# Changing a nanobody against an NtrC family response regulator

The target is a DNA-binding NtrC family response regulator: MLIGSARLSRTDENAITMSYNFQGKQILVLEDDALLAMDMEDFLSDLGVNVVGPVSHIGAALEKINATDLDGAVIDLNLRGELSFPVIEELKAANIPFVICSGYAEIPGVRAQLDGLTVVSKPCDFDNLSHVLANEFLLTN

The starting nanobody, numbered sequentially along its chain: QLQLVESGGGLVQAGGSMRLSCAASRNDGIRWMGWHRQAPGKQRELVAKIVFIIPVYADSVKGRFTISRDNTKNTVYLQMNSLKVEDTAVYYCAAKLRGESPIYWGQGTQVTVSS

All structures and binding effects here are predictions from modelled interfaces, not measurements.

## Val56Arg and Lys96Arg

The binder's CDR2 Val56 rests against target Gln23 and Leu47, while CDR3 Lys96 has no steady partner. Do arginines at both positions help or hinder binding?

Prediction: They hinder it greatly. No reliable pose emerges. A long, charged side chain may suit target Leu47 poorly, though either change could be responsible.

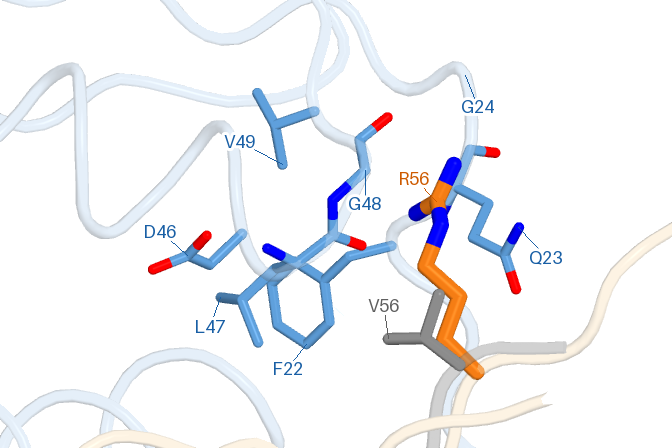
Val56Arg laid onto the parent's pose, with the old side chain gray, the new one orange and target residues, including Gln23 and Leu47, blue. Only one of the repeated predictions is pictured each time, with dashes for its possible hydrogen bonds; some don't hold up in repeat predictions, and the text doesn't count them.

## Ile54Ser

In CDR2, Ile54 nestles against target Phe22, Leu47 and Ser130. What happens to affinity with serine here?

Prediction: Affinity falls sharply. The binder's placement becomes uncertain, probably because small, polar serine cannot cover this largely hydrophobic patch.

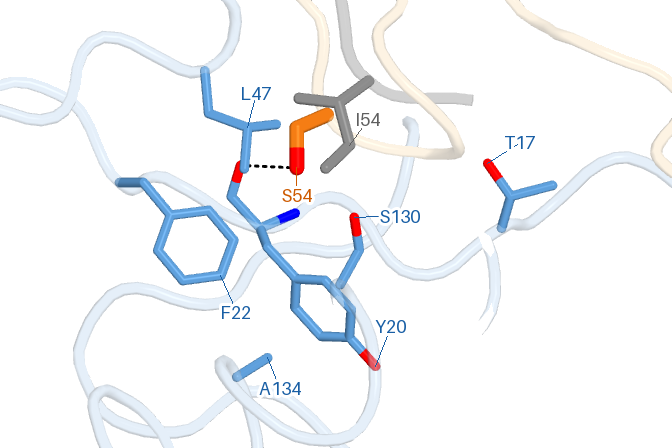
Ile54Ser beside target Phe22, Leu47 and Ser130.

## Trp32Tyr and Pro55Glu

CDR1 Trp32 lies against target Asp46, and CDR2 Pro55 against target Thr17 and Met18. Could these changes cost the binder some grip?

Prediction: Yes, the grip loosens greatly. The model finds no convincing arrangement. A smaller aromatic surface or the loss of proline's rigidity could each contribute.

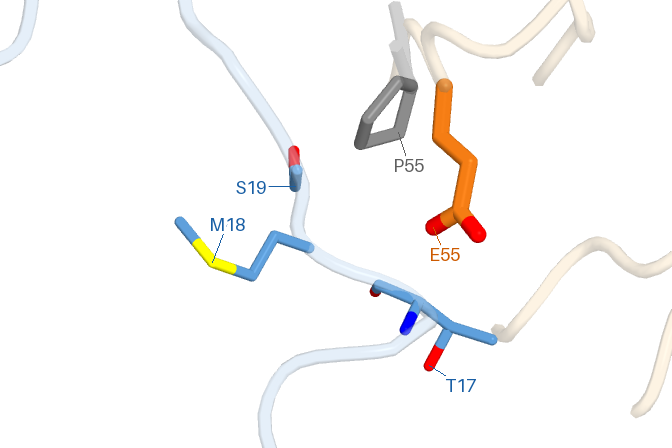
Pro55Glu near target Thr17, Met18 and Ser19.

## Trp32Lys and Phe52Tyr

The binder's Trp32 touches target Asp46, while CDR2 Phe52 meets target Phe43, Phe126, Asp127 and Ser130. How does this variant compare with the parent?

Prediction: It probably underperforms by a wide margin. Its pose is unresolved. Lysine gives up a broad ring and tyrosine brings a hydroxyl toward hydrophobic residues, but their effects cannot be separated.

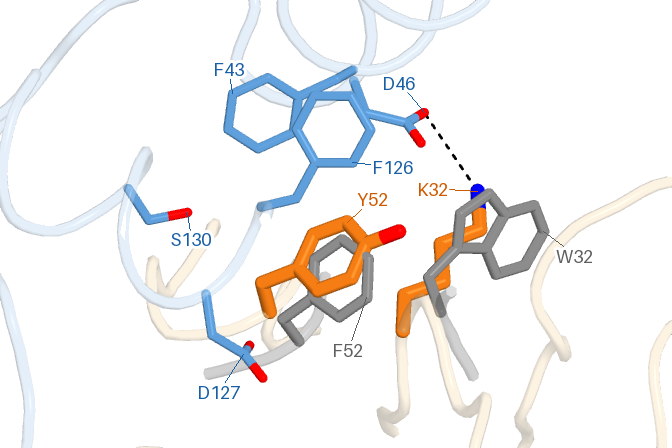
Phe52Tyr and Trp32Lys with target Phe43, Asp46 and Phe126.

## Phe52Thr and Pro55Val

In CDR2, Phe52 contacts the target's Phe43 and Phe126 patch, and Pro55 touches target Thr17 and Met18. Threonine and valine in their place: keep or toss?

Prediction: Toss; binding worsens. Both β-branched replacements might alter the loop's shape, but there is no dependable pose to explain the loss.

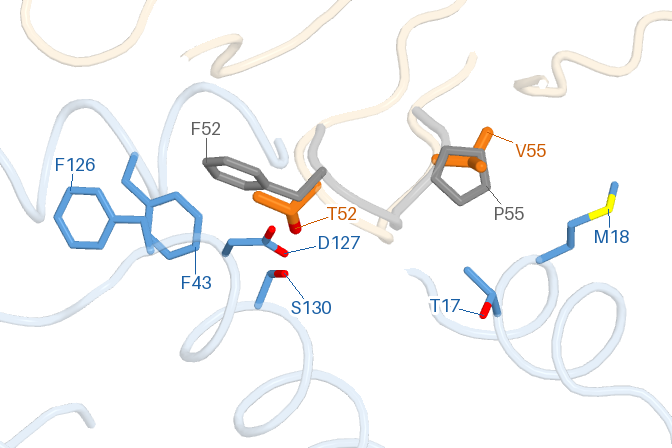
Phe52Thr and Pro55Val laid onto the parent's pose, near target Thr17, Met18, Phe43 and Phe126.

## Arg31Asn and Ile53Pro

CDR1 Arg31 forms salt bridges with target Asp39 and Asp46 and touches Phe126. CDR2 Ile53 meets target Thr17 and His131. Tighter or looser binding after both changes?

Prediction: Much looser. No clear binding mode appears. Asparagine cannot form salt bridges and proline restricts the backbone, so either could hurt.

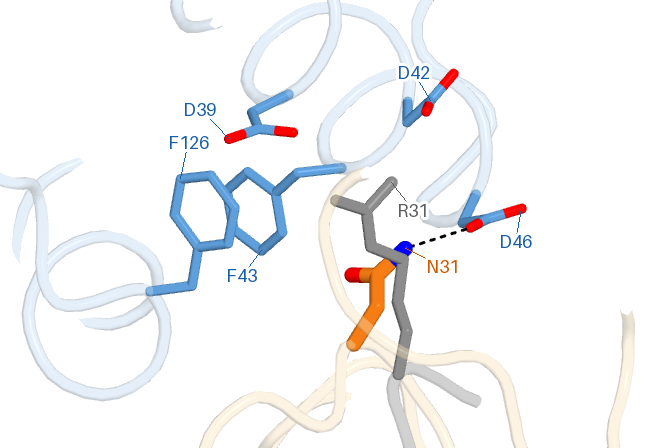
Arg31Asn near target Asp39, Asp46 and Phe126.

## Asp28Ser and Ile53Leu

CDR1 Asp28 makes no lasting target contact, while the binder's Ile53 leans on target Thr17 and His131. Is this pair of changes a help or a hindrance?

Prediction: A major hindrance. The placement is unreliable, so contacts cannot explain why such modest changes cost so much.

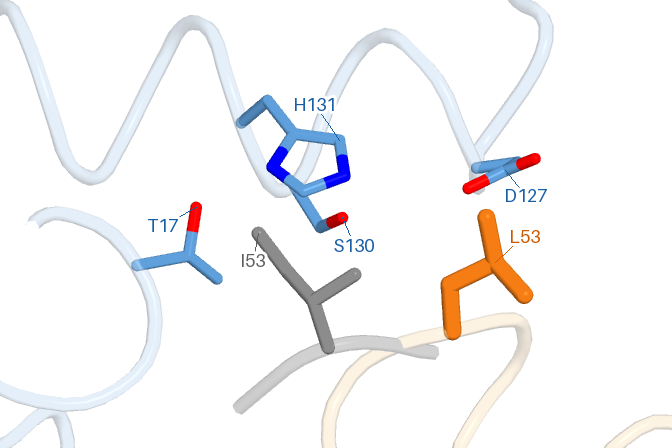
Ile53Leu beside target Thr17 and His131.

## Phe52Gly

The binder's Phe52 sits against target Phe43, Phe126, Asp127 and Ser130. What happens to affinity when glycine removes its side chain?

Prediction: Affinity rises, and this variant becomes the parent. Gly52 only grazes those residues, but the binder shifts: its Val51 reaches target Phe43, and its Arg31 gains a salt bridge with target Asp42. Less bulk or a freer backbone may let the neighbours fit better.

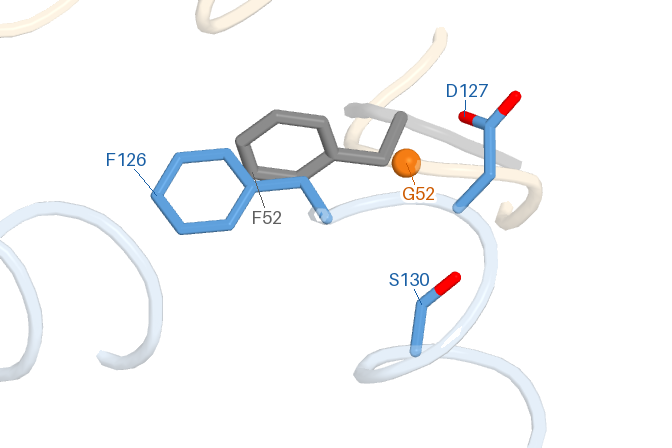
Phe52Gly with the old binder laid onto the new pose, near target Phe126, Asp127 and Ser130.

## Lys49Asn and Ile53Asn

CDR2 Lys49 forms a salt bridge with target Asp46. The binder's Ile53 now touches target Asp127 and His131, with a backbone hydrogen bond to Ser130. Could two asparagines weaken the grip?

Prediction: Yes, severely. The model settles on no trustworthy pose, plausibly through loss of the charge pair, the nonpolar packing or both.

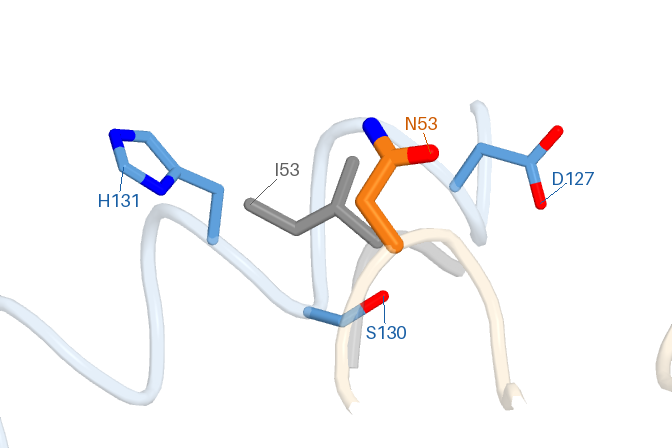
Ile53Asn with target Asp127, Ser130 and His131.

## Arg98Ile and Gly99Arg

CDR3 Arg98 pairs with target Asp39, hydrogen-bonds to the Cys124 backbone and touches Phe126. Its neighbour Gly99 only brushes Asp39. How does changing both compare with the parent?

Prediction: The variant probably outperforms it, and both changes carry forward. In a shifted pose, Ile98 keeps contact with target Phe126, although the binder's Arg31 loses it. Arg99 takes over the salt bridge to target Asp39 and adds packing against Leu35. Dividing the hydrophobic and charged roles between two residues may suit this surface.

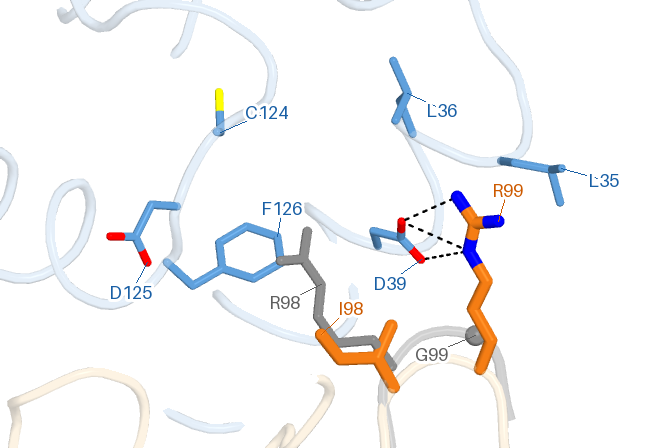
Arg98Ile and Gly99Arg beside target Leu35, Asp39 and Phe126.

## Arg99Gly

The binder's Arg99 lies along target Leu35 and pairs with Asp39. A return to glycine: keep or toss?

Prediction: Toss; binding worsens greatly. Glycine hardly reaches Asp39, and the binder's Arg31 loses its salt bridge to target Asp46. This single change suggests that Arg99 is an important anchor.

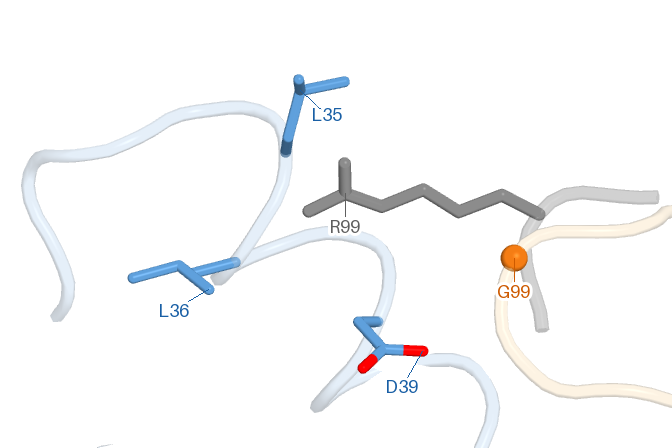
Arg99Gly near target Leu35, Leu36 and Asp39.

## Lys49Tyr

In this parent, Lys49 makes only glancing contact with target Asp46. Tighter or looser with tyrosine?

Prediction: Far looser. The pose becomes doubtful. Lysine's charge may matter near this acidic surface even without close contact, or the ring may fit poorly.

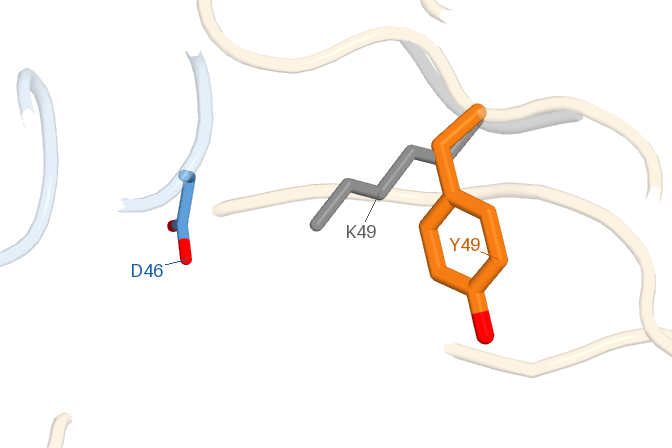
Lys49Tyr laid onto the parent's pose, near target Asp46.

## Ile53Gly and Arg99Gly

The binder's Ile53 contacts target Asp127, Ser130 and His131, while its Arg99 holds target Leu35 and Asp39. Do two glycines help or hinder?

Prediction: They hinder binding greatly. Both positions lose nearly all contact. The binder shifts and gains CDR1 contacts, but salt bridges break between its Arg31 and target Asp42, and between framework Arg69 and target Asp127. Arg99Gly is very costly alone, so the share due to Ile53Gly is unclear.

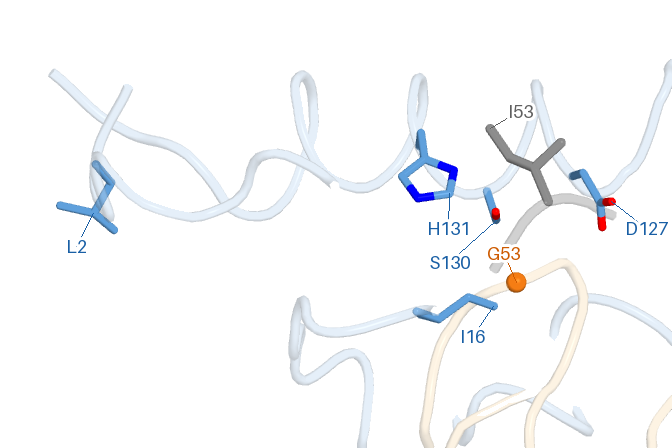
Ile53Gly beside target Asp127, Ser130 and His131.

## Ile98Leu

CDR3 Ile98 rests on target Phe126. What happens to affinity with its isomer, leucine?

Prediction: Affinity falls. Leucine still touches Phe126, though the pose shifts. Branching may affect the fit, but the contacts alone do not explain the loss.

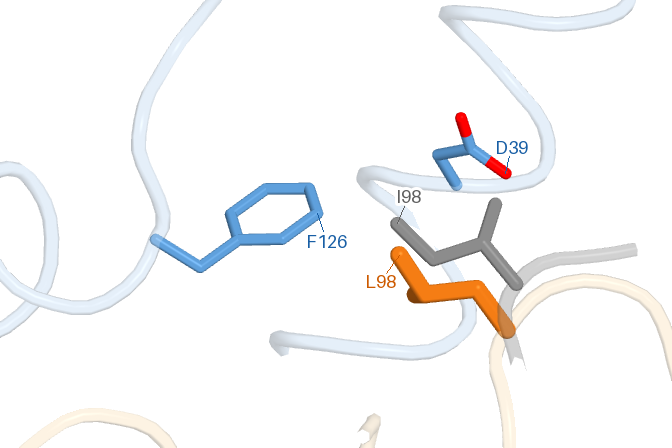
Ile98Leu with target Asp39 and Phe126.

## Arg31Tyr

The binder's Arg31 forms salt bridges with target Asp42 and Asp46. Could tyrosine cost some grip?

Prediction: Yes, a great deal. Tyrosine touches target Phe43 and Phe126 and hydrogen-bonds to Asp46, while the binder's Arg99 loses contact with target Leu35. The rigid ring may fit too awkwardly to repay the lost salt bridges.

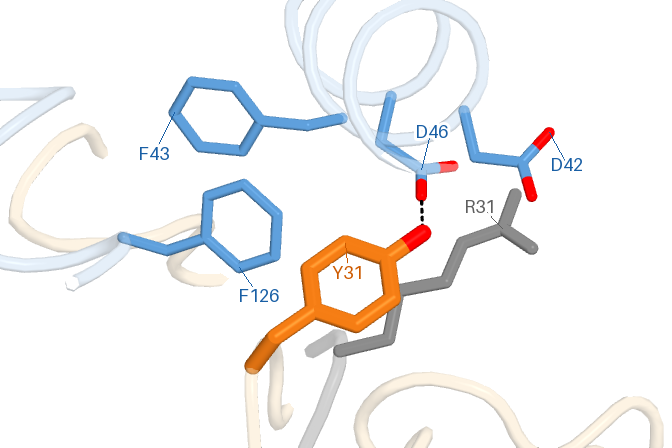
Arg31Tyr among target Asp42, Phe43, Asp46 and Phe126.

## Arg31Met and Ile53Val

The binder's Arg31 pairs with target Asp42 and Asp46, and its Ile53 touches target Asp127, Ser130 and His131. How does this variant measure up to the parent?

Prediction: It probably outperforms the parent by far, and both changes are kept. Met31 lies against target Asp42, Phe43 and Phe126. Val53 retains contact with target Asp127 and His131 and the backbone hydrogen bond to Ser130. As the pose shifts, target Asp46 gains a hydrogen bond from the binder's Trp32 and a salt bridge from its Lys96. Flexible methionine may fit the aromatic patch while other residues satisfy the acid, but neither change is tested alone.

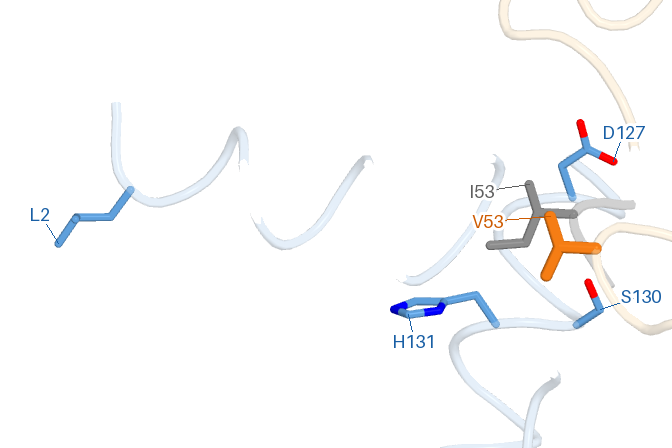
Ile53Val beside target Asp127, Ser130 and His131.

## What does this target want from a binder?

The best design, predicted to bind far better than the start, carries Arg31Met, Phe52Gly, Ile53Val, Arg98Ile and Gly99Arg: QLQLVESGGGLVQAGGSMRLSCAASRNDGIMWMGWHRQAPGKQRELVAKIVGVIPVYADSVKGRFTISRDNTKNTVYLQMNSLKVEDTAVYYCAAKLIRESPIYWGQGTQVTVSS

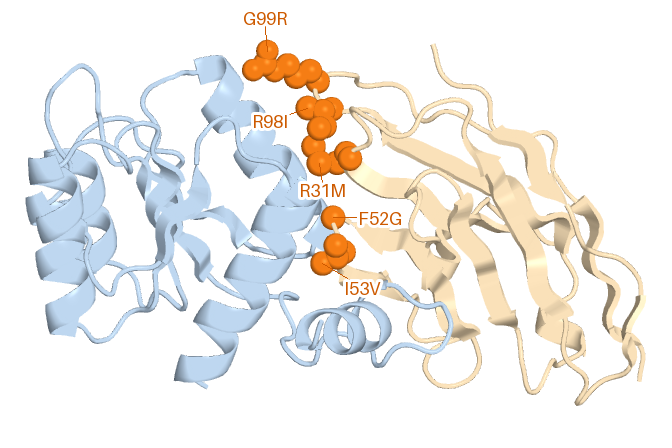
The final complex, with the target pale blue, the binder pale orange and side chains that differ from the start as orange spheres.

The predictions favor nonaromatic, hydrophobic side chains against the nonpolar parts of this mostly helical site. The binder's Met31, Val51 and Ile98 together cover target Phe43 and Phe126, and its Ile54 covers target Phe22 and Leu47. In CDR2, Gly52 appears to give its neighbours room, while Val53 rests against target His131.

They also favor positive charges facing the target's acids: binder Arg99 for Asp39, Lys49 and Lys96 for Asp46, and framework Arg69 and Lys73 for Asp127. The binder's Trp32 adds a hydrogen bond to target Asp46.

The single changes predicted to hurt are serine at binder position 54, glycine at 99, tyrosine at 31 or 49, and even leucine at 98. Other unfavorable changes come only in pairs, so the case against each is less certain.